Substitutions in a minibinder against methylmalonyl-CoA epimerase

The target was mitochondrial methylmalonyl-CoA epimerase from Digenea, or possibly one domain of it.

Target sequence: MLAKLQPLLCSFARGLSTKPWKVTGLNHVAMVVPDVEKAATFYRDTFGVQVDKPFTAEAHGVHVAFVHMGNTKIELISPIDEHSPVAKFLERNKSGGLHHICVEVDDLRGAVEGIKKKNLRFLAPEPKVGACGLPVIFMHPKDANGVLIELEASHSTEGH

Starting binder sequence: GEKKYYFEAPKKYYEVLEKYLKDKLDIEDALIMSYIYMQVFNEVKKYVNPKYLFFKKKDGKIYAVVFEKQ

In silico complex, binder last:
Amino acid sequence: MLAKLQPLLCSFARGLSTKPWKVTGLNHVAMVVPDVEKAATFYRDTFGVQVDKPFTAEAHGVHVAFVHMGNTKIELISPIDEHSPVAKFLERNKSGGLHHICVEVDDLRGAVEGIKKKNLRFLAPEPKVGACGLPVIFMHPKDANGVLIELEASHSTEGH
Amino acid sequence: GEKKYYFEAPKKYYEVLEKYLKDKLDIEDALIMSYIYMQVFNEVKKYVNPKYLFFKKKDGKIYAVVFEKQ
């Protein structure tokens, strides 16, 4: 039942030329740093940007500070202690480095389906609601050029 | 003080955790450790009030050693 009168070829062509889902923003770039307070001060003093008060994210084993860059945020993270999952990252990269990026998508289930069709792996079978209250899922970094990519459902600001 | 608990880590994480405990993670697996830590912490949170945890191998099994808030 693929045949329709006149719209079949147009619909098929339109489907091929449009993505069923799209990236709507870069929510944040997370960077491991030795000292969140020092890094936060560097961004505030050097670039004059807003930097939120640091806090501890116990479930992640890190201290966190958000640096607002206008159209995205930098998430600065440092180990709570030597058992933090990022402590060994710093042993290998003493100055720190990129940890992950979080990409917003307008249709998370559509994105997951489309990415799986490319034989690219996720770290979980299905999205789960993240700390922000929106569904998230992580791509396997070995399939993503060595980058840990978090996909997050686009917004809403409603109910926040 | 702090109370200490042992929880067996999910077996699906053993490959990465073995490398982690041997200090043999490559860069990509090191990034996955943050994901594993979060998953285990949130699972443990269903049973106790964790402050932090670390992983330890004993008798062929890998445990999350969890320190509870008071």

All structures and changes in binding described here were computed predictions, not measurements.

The first trial changed binder aspartate 23 to asparagine, and predicted affinity decreased. Asp23, in a loop, had formed salt bridges with the target's Lys88 and Arg92, despite lying near the like-charged Glu91. The variant could not be placed confidently, suggesting that a neutral amide was a poor substitute for the negative charge. The starting design remained the baseline.

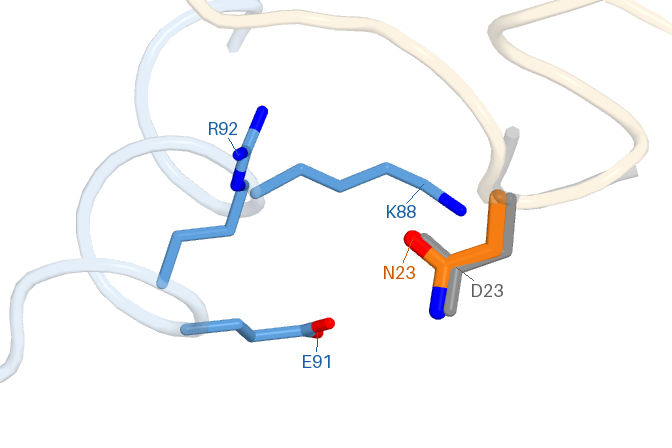
Aspartate 23 to asparagine beside target Lys88, Glu91 and Arg92, with the old side chain gray, the new one orange and target residues blue. The close-ups each come from a single predicted structure, whose polar contacts are dashed; the text follows the consensus of the predictions, so the two can differ.

Changing phenylalanine 41 to arginine weakened the modelled interaction. From the binder's second helix, Phe41 had rested against the target's Glu58 and Ala59. Arginine could in principle pair with that glutamate, but no reliable complex emerged, perhaps because the ring's packing mattered more. Phe41 was kept.

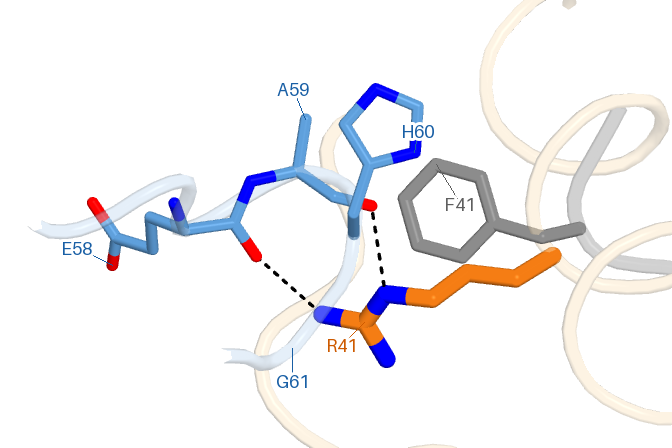
Phenylalanine 41 to arginine, with target Glu58, Ala59, His60 and Gly61.

Alanine 9 to valine was expected to reduce affinity greatly and was discarded. This binder loop residue had no steady contact with the target, so the contacts did not explain the result or the variant's uncertain placement. The branched side chain may have disturbed the binder's own fold.

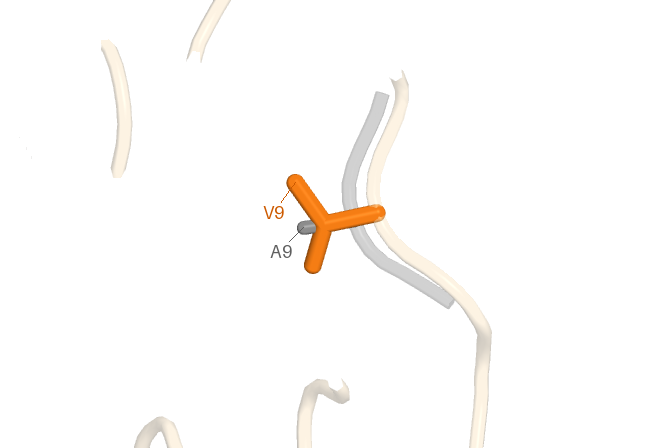
Alanine 9 to valine, overlaid on the earlier pose, with no target residue close enough to draw.

With serine 34 changed to tyrosine, predicted affinity stayed about the same. Ser34, in the second helix, had packed against the target's Pro85 and hydrogen-bonded to His99. Tyrosine instead lay against target His60, Val86, His99 and His100. Broader packing may have offset the lost hydrogen bond, and the baseline retained serine.

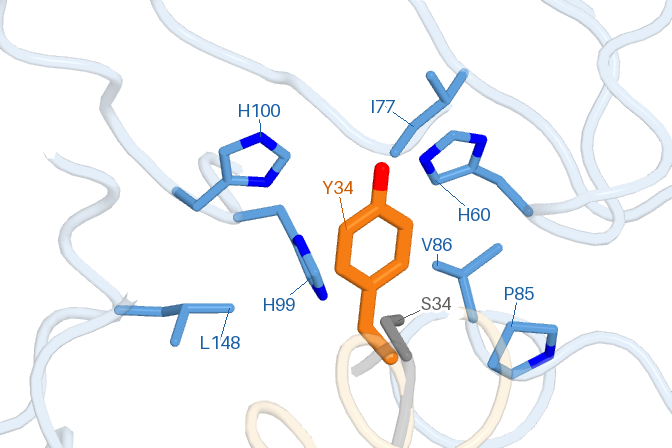
Serine 34 to tyrosine among target residues including His60, Pro85, Val86, His99 and His100.

Leucine 31 to glutamate made the modelled interaction much weaker. Leu31, also in the second helix, had nestled against the target's Phe89, His99 and Leu148. Burying a carboxylate in such largely nonpolar surroundings is costly, which probably explained why no dependable binding position was found. Leucine stayed.

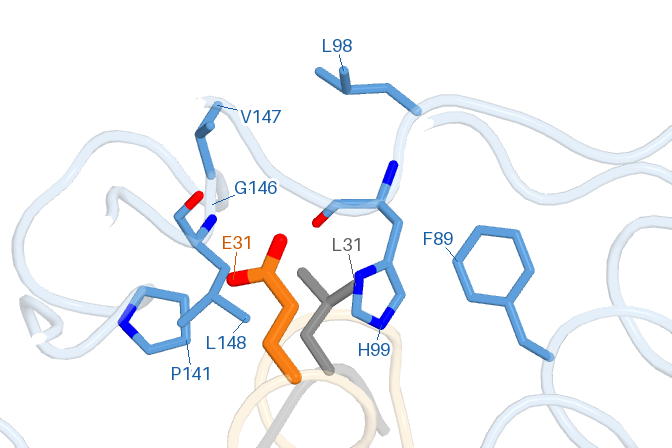
Leucine 31 to glutamate, overlaid on the earlier pose, with target residues including Phe89, His99 and Leu148.

When aspartate 26 was changed to asparagine, predicted affinity fell sharply. Asp26, in the loop before the second helix, had made a salt bridge with the target's Lys142. Asparagine is similar in shape but uncharged, so the lost charge was the likely reason that the complex became uncertain. The baseline was unchanged.

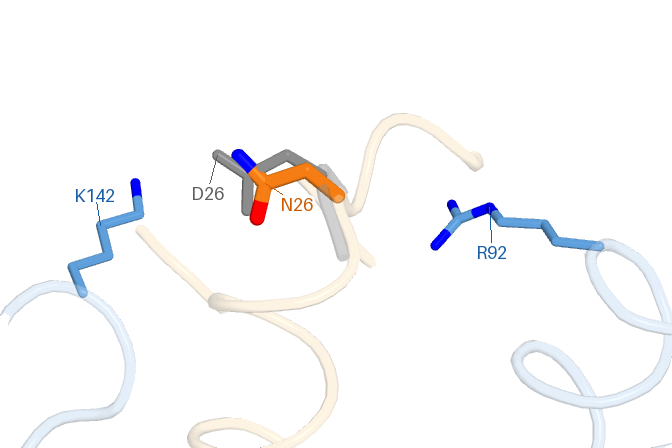
Aspartate 26 to asparagine, overlaid on the earlier pose, with target Arg92 and Lys142.

Methionine 38 to alanine was expected to enhance affinity. Both side chains packed against the target's His60 from the second helix, so the gain did not come from a new partner. The small methyl group may have let the helix settle more comfortably than the long, flexible methionine had. The Ala38 design became the baseline.

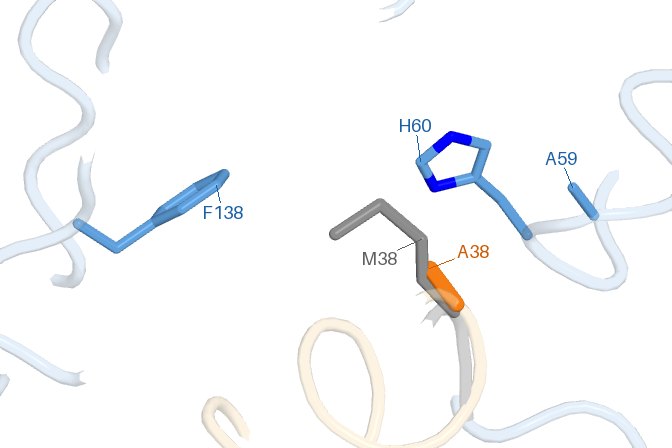
Methionine 38 to alanine, with target Ala59, His60 and Phe138.

Aspartate 23 to asparagine was tried again on this baseline, and the modelled interaction got much weaker. Here Asp23 only grazed the target's Lys88 and Arg92, yet its replacement again left the binder without a trustworthy placement. Longer-range attraction to those basic residues, or a role in shaping the loop, may have mattered. Asp23 was retained.

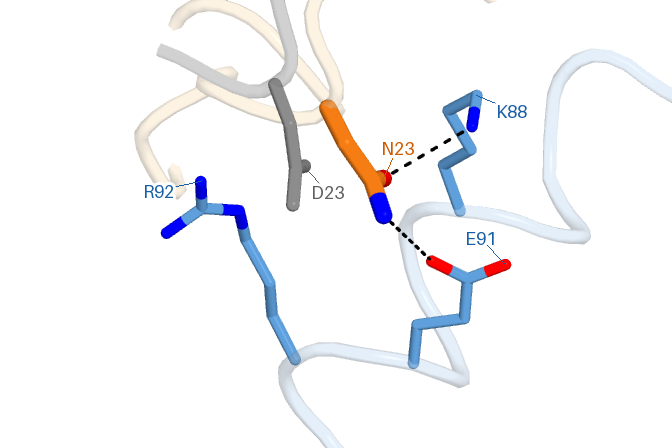
Aspartate 23 to asparagine in the Ala38 design, with target Lys88, Glu91 and Arg92.

Changing alanine 38 to isoleucine caused a large decrease in predicted affinity. Ala38 had sat against the target's His60, whereas the isoleucine variant gave no convincing complex. Together with the methionine result, this suggested limited room, with a side chain branched near the backbone especially hard to fit. Alanine was kept.

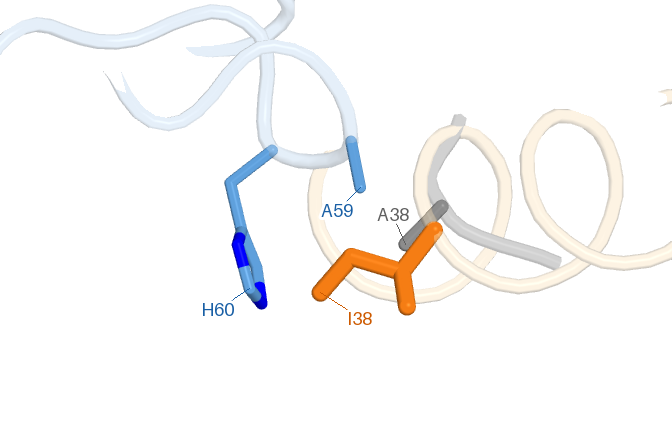
Alanine 38 to isoleucine, with target Ala59 and His60.

Tyrosine 20 to methionine was expected to reduce affinity substantially and was not adopted. Tyr20, in the first helix, had packed against the target's Lys88. An aromatic ring offers a flat face to a lysine's long side chain, which flexible methionine may have failed to reproduce. The variant's position on the target was unresolved.

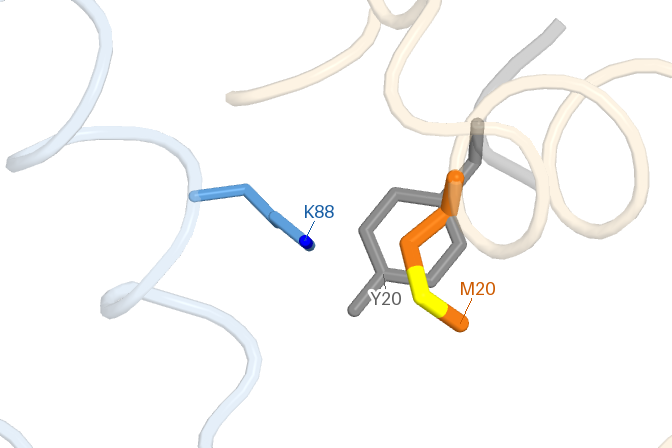
Tyrosine 20 to methionine, with target Lys88.

After leucine 25 was changed to isoleucine, the modelled interaction became far weaker. This binder loop residue had made a backbone hydrogen bond to the target's Arg92, and the variant could not be positioned reliably. Isoleucine has the same backbone atoms, so any effect on that bond was probably indirect, through loop shape. Leu25 remained.

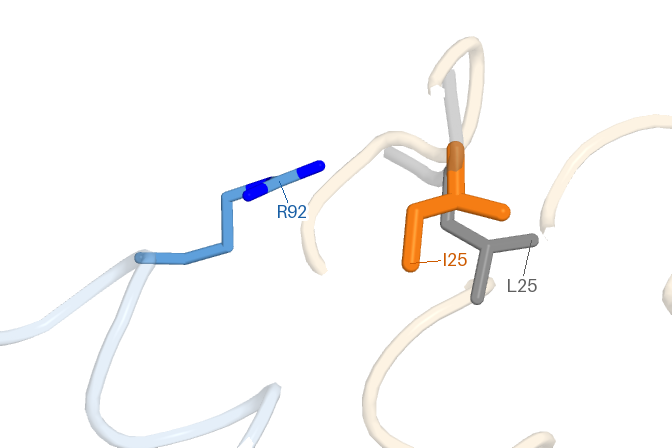
Leucine 25 to isoleucine, with target Arg92.

Leucine 25 to histidine lowered predicted affinity steeply. Again, no well-defined complex replaced the one with the backbone bond to target Arg92. Since neither a nonpolar isomer nor a polar ring served, leucine's particular shape may have held the loop in place. It stayed in the baseline.

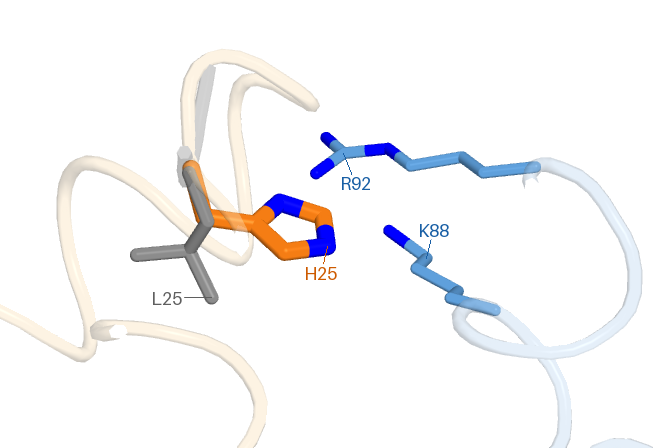
Leucine 25 to histidine, overlaid on the earlier pose, with target Lys88 and Arg92.

The substitution of aspartate 26 to glycine greatly weakened the modelled interaction and was dropped. It removed the carboxylate that had paired with the target's Lys142, and the binder's placement became doubtful. Glycine may also have loosened the loop, but loss of charge was the feature it shared with asparagine.

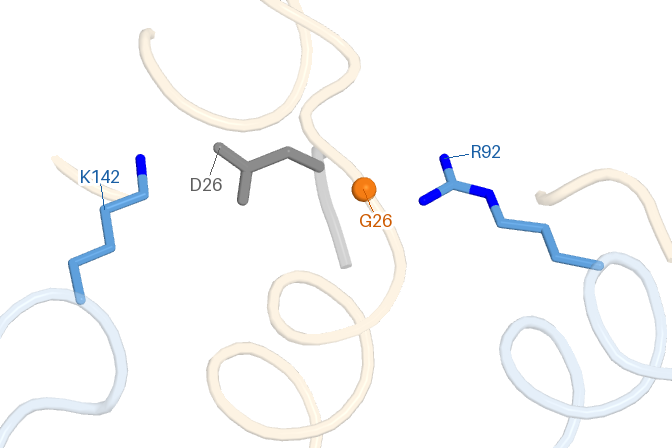
Aspartate 26 to glycine, overlaid on the earlier pose, with target Arg92 and Lys142.

For phenylalanine 41 to isoleucine, predicted affinity decreased markedly. The ring had covered the target's Glu58 and Ala59, and the variant had no credible bound arrangement. Taken with the arginine result, this implied that the site preferred a broad aromatic surface and that hydrophobicity alone was insufficient. Phe41 stayed.

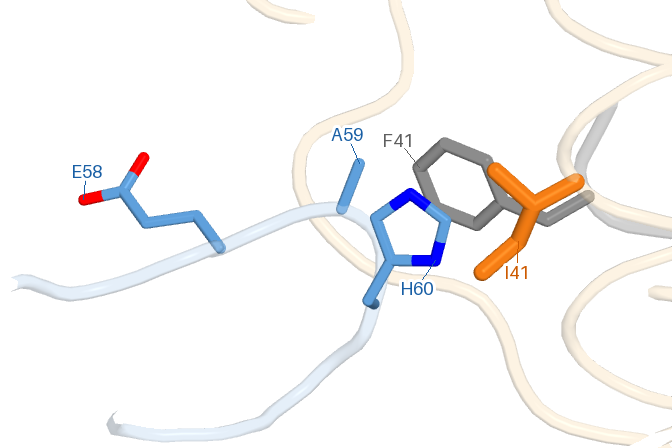
Phenylalanine 41 to isoleucine, with target Glu58, Ala59 and His60.

Alanine 30 to leucine was expected to enhance affinity greatly. Ala30, in the second helix, had scarcely reached the target's Arg92, whereas leucine packed against both Lys88 and Arg92. Binder Ile27 also gained packing against target Phe89 and Arg92, while binder Glu28 lost its contact with target Pro141. Leucine probably filled a gap along the nonpolar stems of the basic side chains. The new baseline carried Leu30 and Ala38.

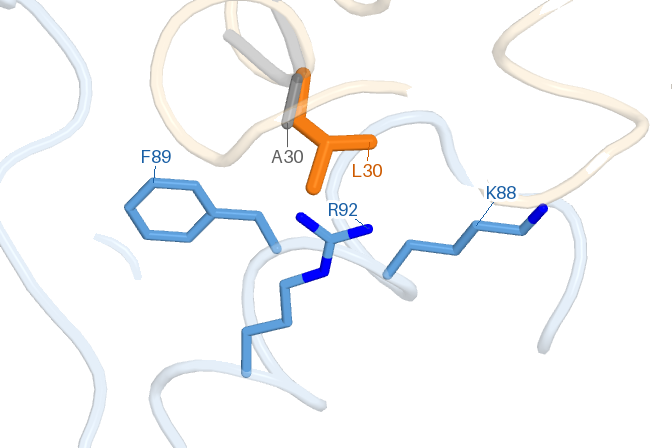
Alanine 30 to leucine, with target Lys88, Phe89 and Arg92.

Lysine 51 to arginine left the modelled interaction essentially unchanged. From the binder's second strand, either side chain only brushed the target's Glu58. Exchanging one positive group for another at the rim apparently mattered little, and Lys51 was retained.

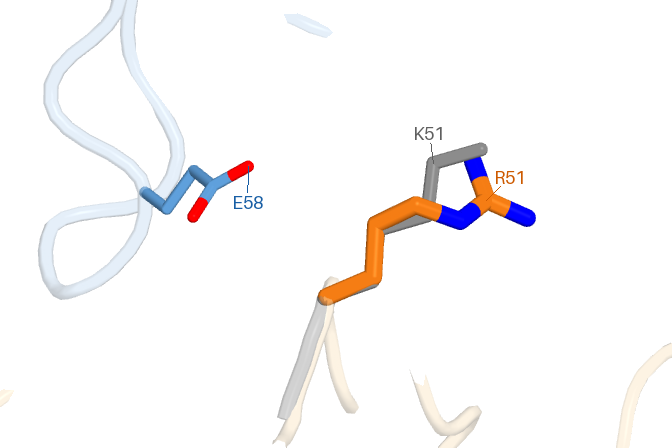
Lysine 51 to arginine, with target Glu58.

Changing isoleucine 27 to phenylalanine had little effect on predicted affinity. Early in the second helix, Ile27 had packed against the target's Phe89 and Arg92; the ring kept Phe89 but exchanged Arg92 for Asn93. Binder Asp23 regained a salt bridge with target Arg92, and binder Glu28 again met target Pro141. These shifts seemed to balance out, and the baseline kept isoleucine.

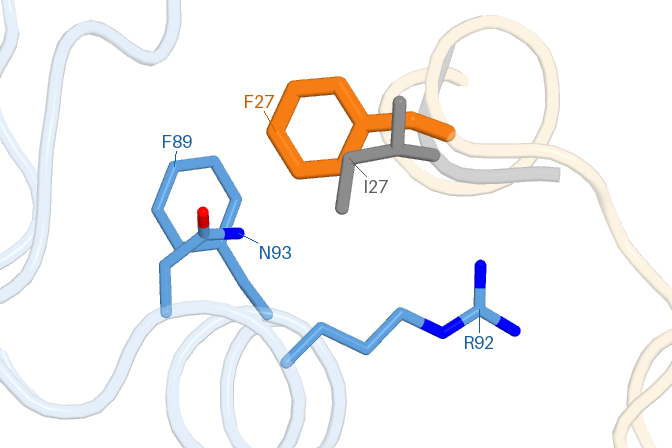
Isoleucine 27 to phenylalanine, with target Phe89, Arg92 and Asn93.

With tyrosine 35 changed to glutamine, the modelled interaction got much weaker. Tyr35 had extended from the second helix onto the target's Leu123 and Phe138. A smaller, polar amide probably could not cover this hydrophobic patch, and no reliable complex was obtained. Tyr35 was kept.

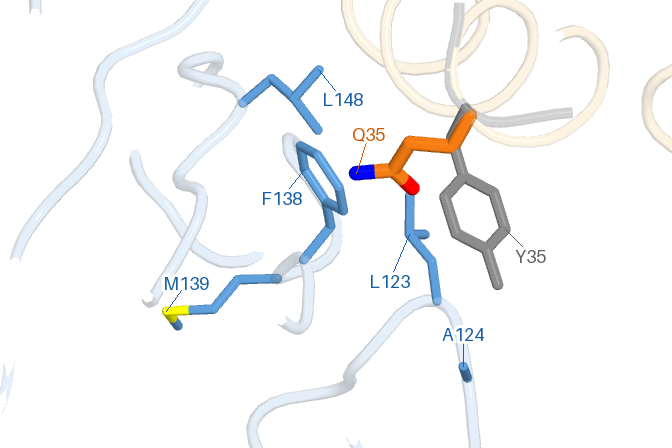
Tyrosine 35 to glutamine, overlaid on the earlier pose, with target residues including Leu123 and Phe138.

Tyrosine 52 to arginine increased predicted affinity. In the baseline, this second-strand residue had only skimmed the target's Asp81, and arginine made similarly faint contact with Ile80 and Asp81. Attraction to the aspartate was plausible, but no salt bridge appeared, so the contacts did not fully explain the gain. Arg52 was carried forward.

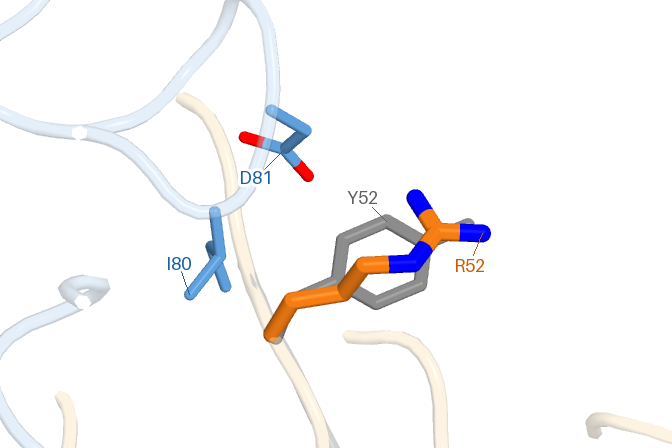
Tyrosine 52 to arginine, with target Ile80 and Asp81.

The best design overall combined alanine 30 to leucine, methionine 38 to alanine and tyrosine 52 to arginine. Its interface was modelled with confidence, and its predicted affinity was far higher than that of the starting design.

Final binder sequence: GEKKYYFEAPKKYYEVLEKYLKDKLDIEDLLIMSYIYAQVFNEVKKYVNPKRLFFKKKDGKIYAVVFEKQ

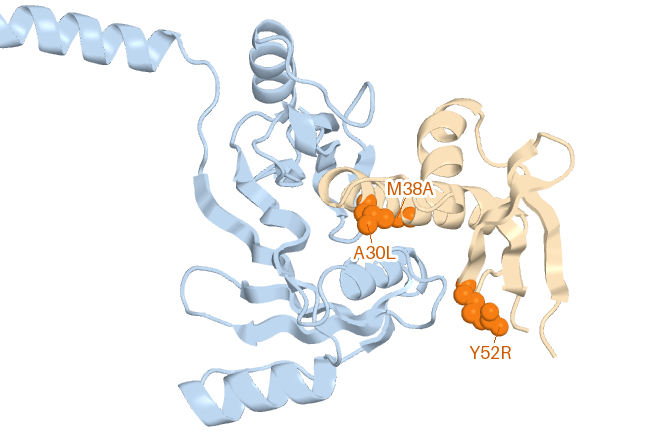
The whole final complex, with the target pale blue, the binder pale orange and side chains that differ from the start as orange spheres.

The predictions favored an interface carried by the binder's second helix, with hydrophobic or aromatic side chains at its core. Binder Leu31 met target Phe89, His99 and Leu148, and binder Tyr35 covered target Leu123 and Phe138 while hydrogen-bonding to the Leu123 backbone. Binder Phe41 lay on target Glu58 and Ala59. Leucine at binder position 30, against target Lys88 and Arg92, gave the largest predicted gain, while position 38 near target His60 did best with small alanine. Binder Ile32, Tyr37 and Phe54 added packing near target Pro141, His60 and His83, respectively, but were never varied.

Around that core, the predictions favored negative charge at binder positions 23 and 26, facing target Lys88 and Lys142. They also favored binder Tyr20 against target Lys88, binder Leu25 in the loop bonded to target Arg92, and arginine at binder position 52 near target Asp81. Positions 27, 34 and 51 tolerated the alternatives tried. The changes to avoid, by these predictions, were neutralizing either aspartate, burying charge at 31, adding bulk at 38, removing the rings at 20, 35 or 41, and replacing Leu25 or Ala9, even though the latter had no steady contact with the target.